Target: large ribosomal subunit protein uL22, from Bacteria (the sequence may be one domain of it): MEAKAILKQVGIPATKMRQLIDLVRGKPVEEALTILRFSPRPVARDVEKTLRSAISNGINQDEENPVDAEDLYVKAIYADEGRDLKRIRPRARGSADRIRKRHCHLTVVVSDQVN

Starting binder, 81 residues: GEEEEEEEELEDLREDIEEMKEEIKDAESVTVKDVYEDGDSVMLVLNVKFKDEDGKPQTAVFLVAGLTKEEARIFLKELFQ

Modelled complex:
């Protein structure tokens, strides 16, 4: 069994997202949640919500053969570059103008089976 | 000006909506599972059921981050149109 959740257009670069998600790849979901809960990175809250959504999806996927959360692990977790948003017109030198707003998509897959 | 910036923000939102429509175009069902609000920032949670390339049933949860309340309203209206 596999369950997927995708977080769309998160306002950080994919490379920055990868620094966080590398810590939880392959971990049991309970350990992954603990790592994310105690991460000081603000984006960790969004990653945690995404992981919880994948877990809930997996638990509820087959009412006849429900899976326990304790049997799930992070089978895959990865970031893709999203569409960049350009807020393009620098207003003044020395201001914190953002010329290019980097975004990414995060995919989380949890599973109870080793492949 | 501000009017041009608002038009650019709406175009960015429209592009996000069109991207989502393309990703879910083959879905068997799409439902709103949750809406998270933190001040004016909104995250939408969508349940999407579809079949993958091998015909295997799949369920995906899409979380759409970084929306204002008004943008979330527009997103949902346009997505389910």
């Amino acid at each position: 069994m596999e369950a997927k959740a995708i977080l769309k257009q998160v306002g950080i670069p994919a490379t920055k997202m990868r620094q966080l998600i590398d810590l939880v790849r392959g971990k049991p979901v309970e350990e992954a949640l603990t790592i994310l809960r105690f991460s000081p990175r603000p984006v960790a809250r969004d990653v945690e919500k995404t992981l919880r959504s994948a877990i809930s999806n997996g638990i509820n996927q087959d009412e006849e053969n429900p899976v326990d959360a304790e049997d799930l692990y992070v089978k895959a977790i990865y970031a893709d570059e999203g569409r960049d948003l350009k807020r393009i017109r620098p207003r003044a030198r020395g201001s914190a103008d953002r010329i290019r707003k980097r975004h990414c998509h995060l995919t989380v897959v949890v599973s109870d089976q080793v492949n | 000006g501000e009017e041009e910036e608002e038009e650019e923000e709406l175009e960015d939102l429209r592009e996000d909506i069109e991207e989502m429509k393309e990703e879910i175009k083959d879905a068997e069902s799409v439902t709103v599972k949750d809406v998270y609000e933190d001040g004016d920032s909104v995250m939408l949670v969508l349940n999407v059921k579809f079949k993958d390339e091998d015909g295997k049933p799949q369920t995906a949860v899409f979380l759409v981050a970084g929306l204002t309340k008004e943008e979330a309203r527009i997103f949902l209206k346009e997505l389910f149109q």

Every structure and every effect on binding described here was computed; nothing was measured in a lab.

### Step 1: Phe62Tyr

The first swap, Phe62Tyr, was on the binder's third strand, and predicted affinity increased. Phe62 had lain against Ile6 and Lys8 on an edge strand of the target, and Tyr62 covered the same two residues. Elsewhere, the binder's Asp12 lost its salt bridge with the target's Arg83, so the gain came despite a lost charge contact. A likely reason is that tyrosine keeps the aromatic ring for Ile6 while its hydroxyl adds some polarity beside the charged Lys8. Tyr62 was carried forward, and this design became the reference.

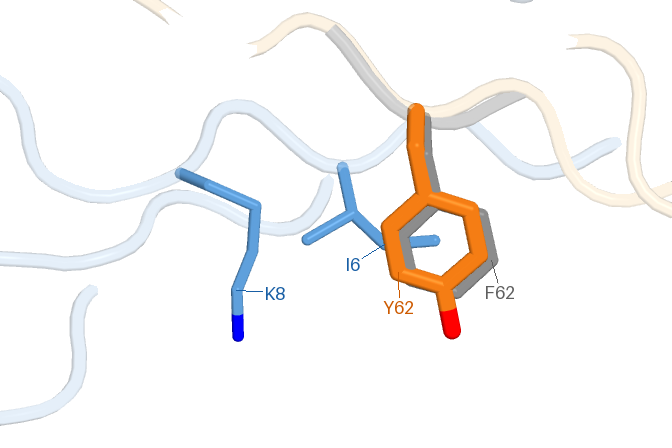
Close-up of Phe62Tyr, with the old side chain in gray, the new one in orange and the target's Ile6 and Lys8 in blue. Only one of the repeated predictions is pictured each time, with dashes for its possible hydrogen bonds; the text goes by what most predictions agree on, which may be fewer bonds.

### Step 2: Ala60Tyr

Ala60Tyr fell on the same strand, two residues before Tyr62. It left predicted affinity essentially unchanged. Ala60 was small enough that it only grazed the target's Lys4, Ile6 and Asn57. Tyr60 reached further and lay properly against Lys4 and Ile6, yet the extra contact brought no predicted benefit. Perhaps the cost of placing such a large side chain cancelled what it gained, though the contacts alone don't show this. The reference kept Ala60.

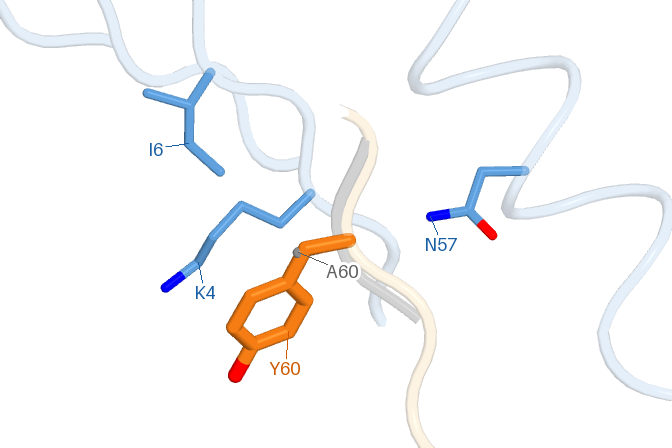
Close-up of Ala60Tyr, with the target's Lys4, Ile6 and Asn57.

### Step 3: Tyr62Trp

This step returned to position 62 with Tyr62Trp, and predicted affinity decreased sharply. The listed contacts hardly account for that: Trp62 still covered the target's Ile6 and Lys8, and the binder's Val64 even picked up contact with Lys8. One salt bridge, between the binder's Glu19 and the target's Arg83, disappeared. The plainest inference is size, since tryptophan is bulkier than either phenylalanine or tyrosine and may not fit this spot well. Tyr62 stayed in the reference.

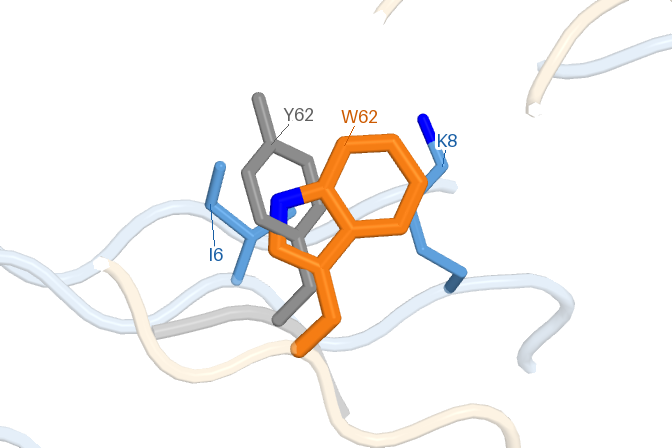
Close-up of Tyr62Trp, with the target's Ile6 and Lys8.

### Step 4: Glu9Gln, Asp12Ser and Thr59Val

Three swaps were made together: Glu9Gln and Asp12Ser on the binder's first helix, and Thr59Val at the start of the third strand's contact region. Predicted affinity held steady. Glu9 had no steady partner in the reference, and Gln9 merely brushed the target's Leu85. Asp12 had made a backbone hydrogen bond to the target's Arg83 and rested on Leu85; Ser12 lost the first and kept only a trace of the second. Val59 preserved both the backbone hydrogen bond to the target's Asn57 and the packing there, which fits a contact that doesn't depend on threonine's hydroxyl. The individual effects can't be separated, and none of the three was kept.

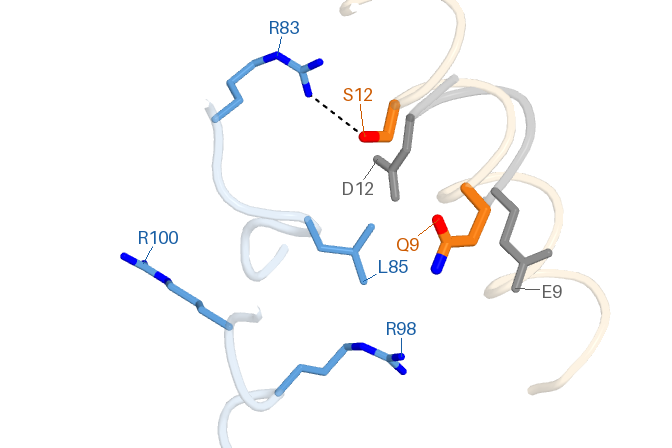
Close-up of Asp12Ser and Glu9Gln, with the target's Arg83, Leu85, Arg98 and Arg100.

### Step 5: Lys33Leu

With Lys33Leu, on the binder's first strand, predicted affinity barely moved. Lys33 had formed a hydrogen bond to Ser56, on a target helix. Leucine can't replace that bond with its side chain, and Leu33 found no steady contact of its own. The bond was probably contributing little to the prediction. Lys33 remained in the reference.

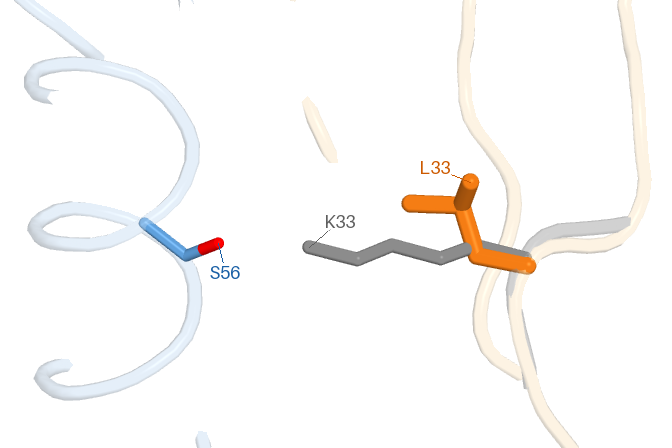
Close-up of Lys33Leu, with the target's Ser56.

### Step 6: Leu63Ala

Leu63Ala cut back a side chain in the middle of the third strand, and predicted affinity decreased sharply. In the reference, Leu63 did two jobs. Its backbone paired with the target's Ile6 and Lys8, strand to strand, while its side chain filled the space between the target's Leu7 and the helix residues Lys49 and Thr50. With Ala63, the complex could no longer be modelled with confidence, so there are no reliable new contacts to compare. The likely cause is the loss of hydrophobic bulk where strand and helix meet. Leu63 was retained.

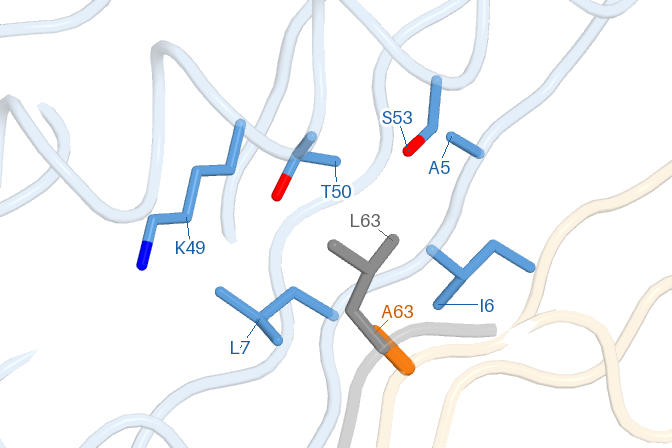
Close-up of Leu63Ala, with the target's Ala5, Ile6, Leu7, Lys49, Thr50 and Ser53.

### Step 7: Ala60Ile

Position 60 came up again, this time as Ala60Ile, and predicted affinity increased. Where Ala60 had made only glancing contact, Ile60 sat firmly against the target's Lys4 and Ile6. Those are the same two residues that Tyr60 had covered without benefit, so contact alone doesn't explain the difference. A compact, branched hydrophobic side chain may simply suit this place better than a large aromatic one. The binder's Met20 lost its contact with the target's Lys8 along the way. Ile60 joined Tyr62 in the new reference.

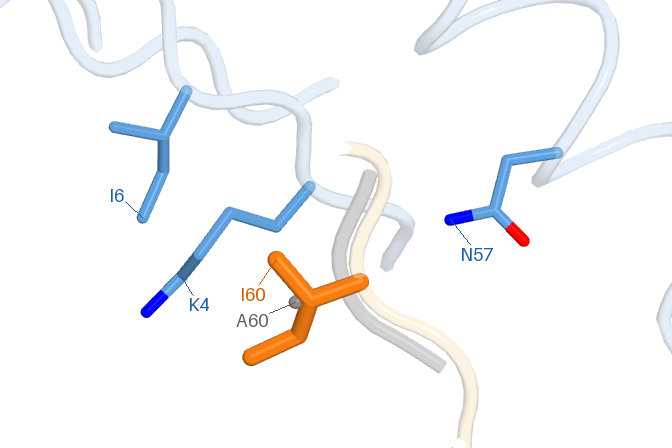
Close-up of Ala60Ile, with the target's Lys4, Ile6 and Asn57.

### Step 8: Asp38Gln

Asp38Gln, near the end of the binder's first strand, produced no real change in predicted affinity. Neither Asp38 nor Gln38 had a steady contact with the target. Removing a negative charge here seems to matter little, as might be expected of a residue outside the interface. Asp38 stayed.

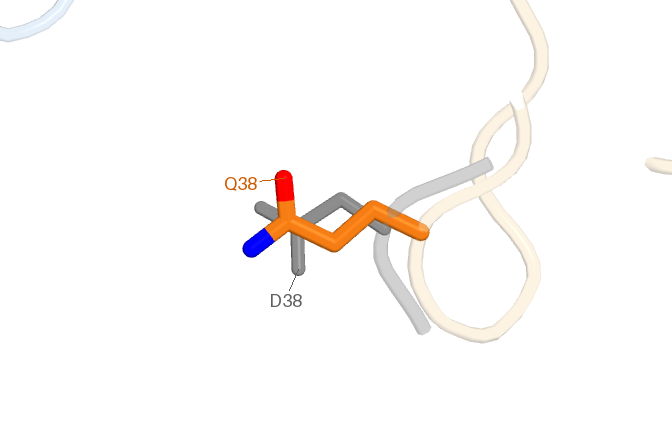
Close-up of Asp38Gln, where no target residue is close enough to be drawn.

### Step 9: Glu9Val, Glu15Gly and Glu23Arg

All three of these swaps, Glu9Val, Glu15Gly and Glu23Arg, removed a negative charge from the first helix. Predicted affinity decreased. Glu9 had no steady contact before, and Val9 had none after. Glu15 had packed against the target's Arg83 and formed a salt bridge with it; Gly15 lost both. Glu23 had paired with the target's Lys8, whereas Arg23 put a second positive charge near that lysine. Two contacts also vanished elsewhere: the binder's Met43 with the target's Lys49, and Ile60 with Lys4. The charge changes at 15 and 23 are the likeliest source of the drop, but the step can't divide the blame. The reference was unaltered.

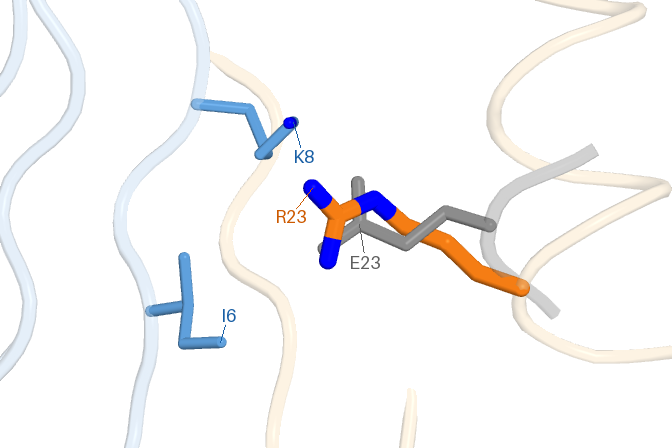
Close-up of Glu23Arg, with the target's Ile6 and Lys8.

### Step 10: Leu63Lys

Leu63Lys gave position 63 a long, charged side chain, and predicted affinity decreased. The backbone pairing with the target's Ile6 and Lys8 survived, as did packing on Leu7. Lys63 also gained a hydrogen bond to the target's Ser53, but it lost leucine's cover over Lys49 and Thr50. Further off, the binder's Asp38 formed a salt bridge with the target's Lys49 while also coming close to the like-charged Asp46. Glu5 came to rest on Arg91, while Asp16, Lys33 and Tyr36 each lost a contact, with Gln9, Ser56 and Lys49 respectively. A positive charge so near the target's own Lys49 is probably a poor substitute for a greasy side chain. Leu63 was kept.

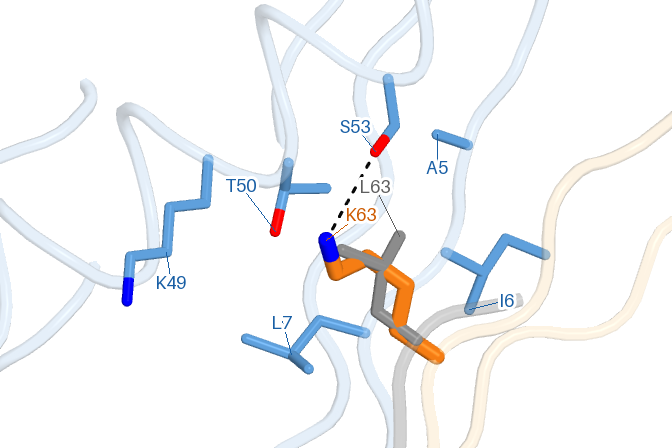
Close-up of Leu63Lys, with the target's Ala5, Ile6, Leu7, Lys49, Thr50 and Ser53.

### Step 11: Glu5Ala

Glu5Ala, close to the start of the first helix, had next to no effect on predicted affinity. Glu5 had only skimmed the target's Arg91, and Ala5 touched nothing steadily. A contact that slight probably had little to lose. Glu5 remained in place.

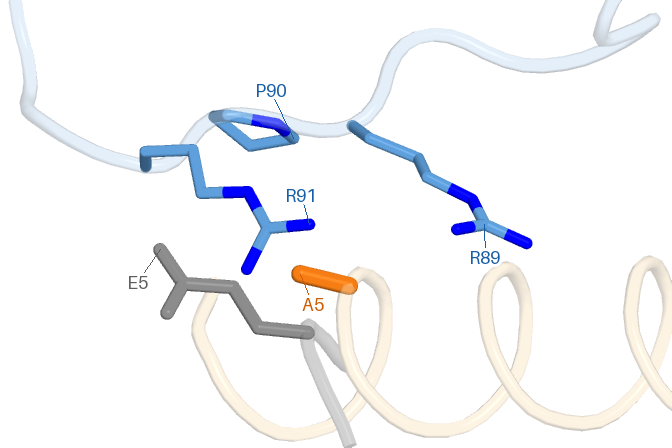
Close-up of Glu5Ala, with the target's Arg89, Pro90 and Arg91.

### Step 12: Glu5Arg, Asp16Ser and Leu63Gln

This combination paired two helix swaps, Glu5Arg and Asp16Ser, with Leu63Gln on the third strand. Predicted affinity decreased sharply, and the binder settled in a shifted position on the target. Arg5 made no steady contact. Asp16 had held the target's Gln9 by a hydrogen bond and packing, and Arg83 by a salt bridge; Ser16 only grazed Arg83. Gln63 kept the backbone pairing and the contact with Leu7, and added hydrogen bonds to Thr50 and Ser53, but it no longer packed on Lys49 and Thr50. Tyr36 and Met43 of the binder also lost their contacts with the target helix, while Asp12 gained packing on Leu85. Losing hydrophobic cover at 63 and charge at 16 could both have contributed; the step doesn't say how much. None of the three was adopted.

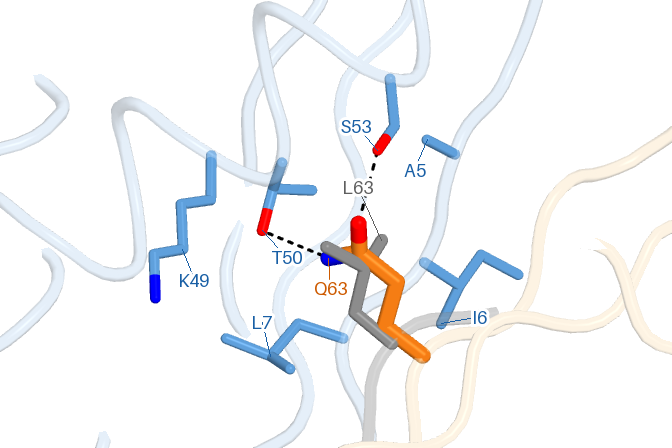
Close-up of Leu63Gln, with the target's Ala5, Ile6, Leu7, Lys49, Thr50 and Ser53.

### Step 13: Glu8Asp

Glu8Asp shortened an acidic side chain on the first helix, and predicted affinity stayed about level. Glu8 had packed against the target's Arg89 and formed a salt bridge with it. Asp8 formed its salt bridge with Arg98 instead. The binder's Asp12 gained packing on Leu85, while Asp16 lost its packing on Gln9. The target is rich in arginine here, so an acid that loses one partner can apparently find another. Glu8 stayed in the reference.

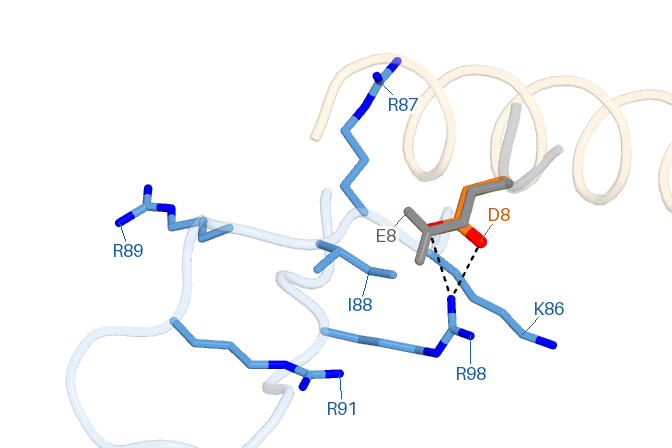
Close-up of Glu8Asp, with the target's Lys86, Arg87, Ile88, Arg89, Arg91 and Arg98.

### Step 14: Glu4Gln

For Glu4Gln, near the tip of the same helix, predicted affinity was much the same as before. Glu4 had barely met the target's Arg89, and the uncharged Gln4 didn't meet it at all. Meanwhile the binder's Asp12 picked up packing on Leu85 and a salt bridge with Arg87. A charge this far out on the edge appears to count for little. The reference kept Glu4.

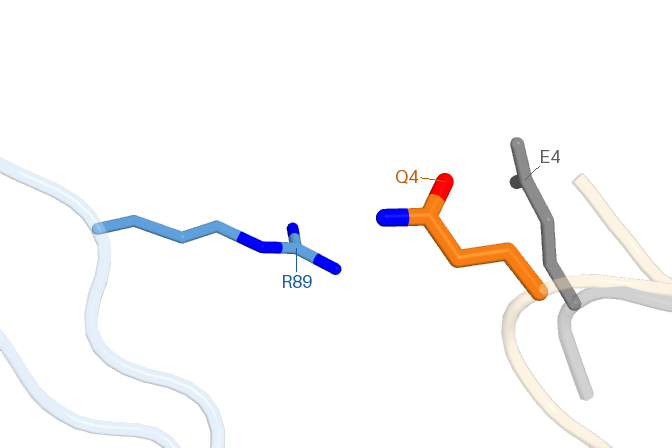
Close-up of Glu4Gln, with the target's Arg89.

### Step 15: Asp12Glu, Ile17Val and Tyr36Glu

Asp12Glu and Ile17Val on the first helix were combined with Tyr36Glu on the first strand, and predicted affinity increased. Asp12 had held the target's Arg83 through a backbone hydrogen bond alone; Glu12 kept that bond and added a salt bridge. Position 17 had no steady target contact with either residue. Tyr36 had packed on the target's Lys49, and Glu36 replaced that packing with a salt bridge. Lys33 lost its hydrogen bond to Ser56, a bond that had already looked dispensable. Two new pairings of opposite charge are a reasonable explanation, although the three swaps were never tested apart. All three were carried forward alongside Ile60 and Tyr62.

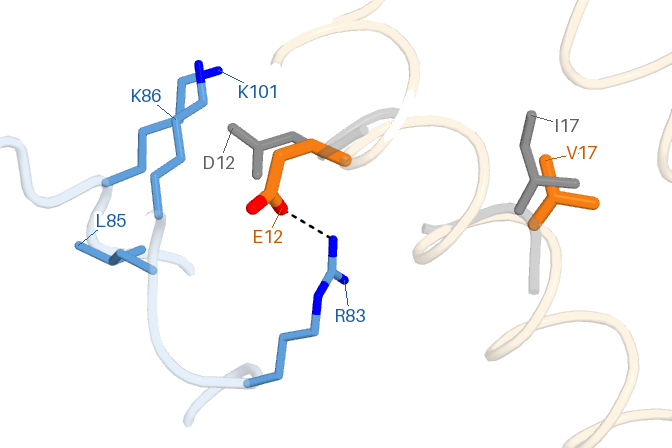
Close-up of Asp12Glu and Ile17Val, with the target's Arg83, Leu85, Lys86 and Lys101.

### Step 16: Leu63Asn

Leu63Asn put a short polar side chain at position 63, and predicted affinity decreased. Asn63 kept the backbone pairing with the target's Ile6 and Lys8 and still packed on Leu7. It gained hydrogen bonds to Thr50 and Ser53 but gave up leucine's packing on Lys49 and Thr50. Glu5 also gained a salt bridge with Arg91. The new polar contacts evidently didn't make up for the lost hydrophobic ones in the prediction. Leu63 stayed once more.

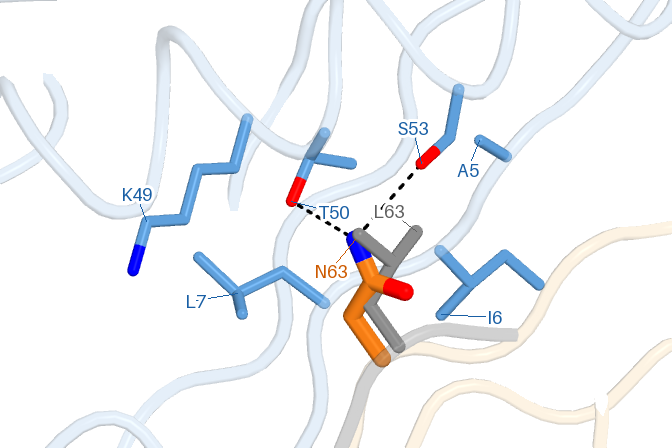
Close-up of Leu63Asn, with the target's Ala5, Ile6, Leu7, Lys49, Thr50 and Ser53.

### Step 17: Glu6Tyr

Glu6Tyr, on the first helix, made no appreciable difference to predicted affinity. Position 6 had no steady target contact with either side chain, which probably explains the flat result. The salt bridge between the binder's Glu12 and the target's Arg83 was lost, without a visible penalty. Glu6 was left as it was.

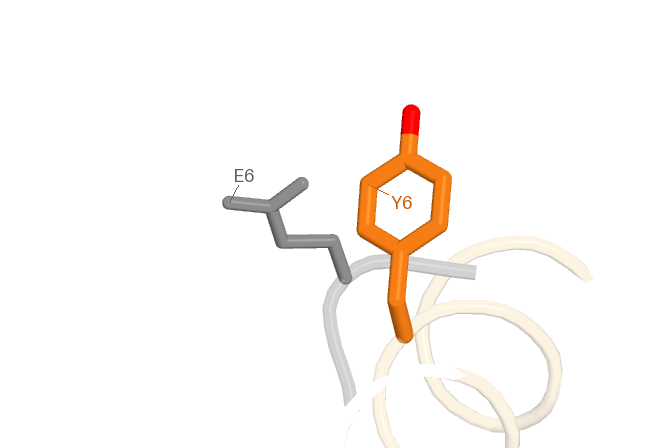
Close-up of Glu6Tyr, where no target residue is close enough to be drawn.

### Step 18: Glu23Asp, Val61Ile and Leu63Phe

The swaps here were Glu23Asp on the first helix, with Val61Ile and Leu63Phe on the third strand. Predicted affinity decreased sharply. Asp23 preserved the salt bridge with the target's Lys8. Val61 had paired through its backbone with Lys4 and Ile6 and packed on Ala5, Ser53 and Asn57; Ile61 kept only the pairing with Ile6 and the packing on Ser53. Phe63 retained all of leucine's contacts and added Ser53. On the helix, Glu12 lost both its links to Arg83, though Glu19 gained a hydrogen bond to His105 and Met20 gained contact with Lys8. Added bulk at two neighbouring strand positions may have disturbed the fit, but the swaps can't be judged singly. None was carried forward.

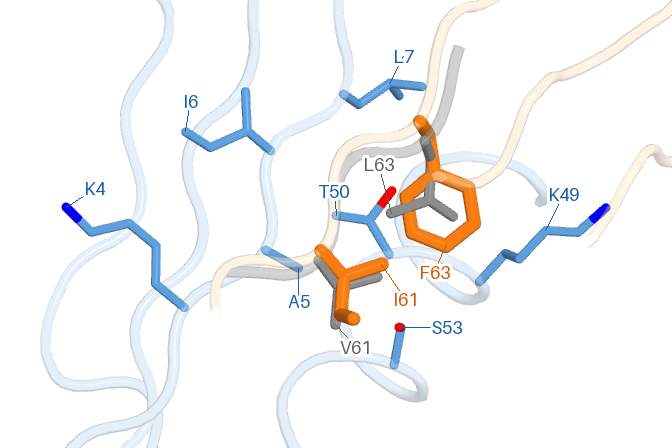
Close-up of Leu63Phe and Val61Ile, with the target's Lys4, Ala5, Ile6, Leu7, Lys49, Thr50 and Ser53.

### Where the design ended up

The best design overall was the reference set at step 15, with Asp12Glu, Ile17Val, Tyr36Glu, Ala60Ile and Phe62Tyr. Its predicted affinity was far higher than that of the starting binder.

Final binder: GEEEEEEEELEELREDVEEMKEEIKDAESVTVKDVEEDGDSVMLVLNVKFKDEDGKPQTIVYLVAGLTKEEARIFLKELFQ

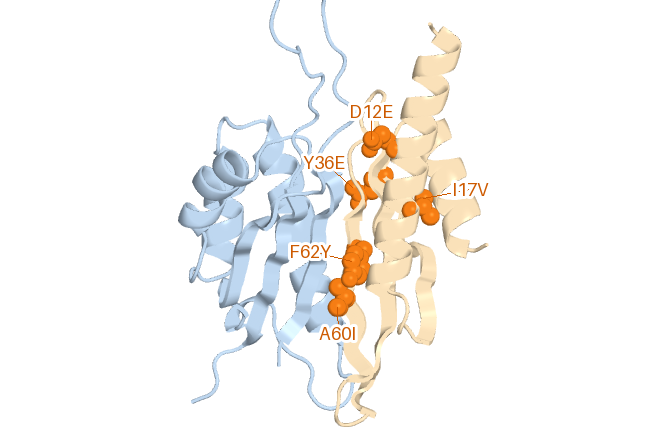
The whole final complex, with the target in pale blue, the binder in pale orange and the side chains that differ from the start as orange spheres.

### What this target wants from a binder

The predictions favor a binder strand laid along the target's strand at residues 4 to 9, with an acidic helix facing its arginine-rich loop.

Position 63 is the clearest anchor. It wants leucine, which fills the space between Leu7, Lys49 and Thr50 of the target. Alanine, lysine and asparagine each lowered predicted affinity on their own, and glutamine and phenylalanine did no better within combinations. Intact backbone pairing and new hydrogen bonds weren't enough to compensate.

On either side of it, position 62 favors tyrosine over phenylalanine, and tryptophan should be avoided. Position 60 favors isoleucine over alanine or tyrosine. Valine at 61 is worth keeping, though isoleucine was tried there only alongside other swaps.

The helix should offer negative charge to Arg83 and Lys8 of the target. Glutamates at 15 and 23 and aspartate at 16 fill that role, and the combinations that removed these charges fared worse. Glutamates at 12 and 36, facing Arg83 and Lys49, look favorable too, but that rests on one combined step. Avoid placing positive charge near Lys8 or Lys49.

Positions 4, 6, 33 and 38 tolerated the single swaps tried, as did position 5 with alanine and position 8 with aspartate. They are reasonable places to change for other reasons, but the predictions give little hope of gaining affinity there.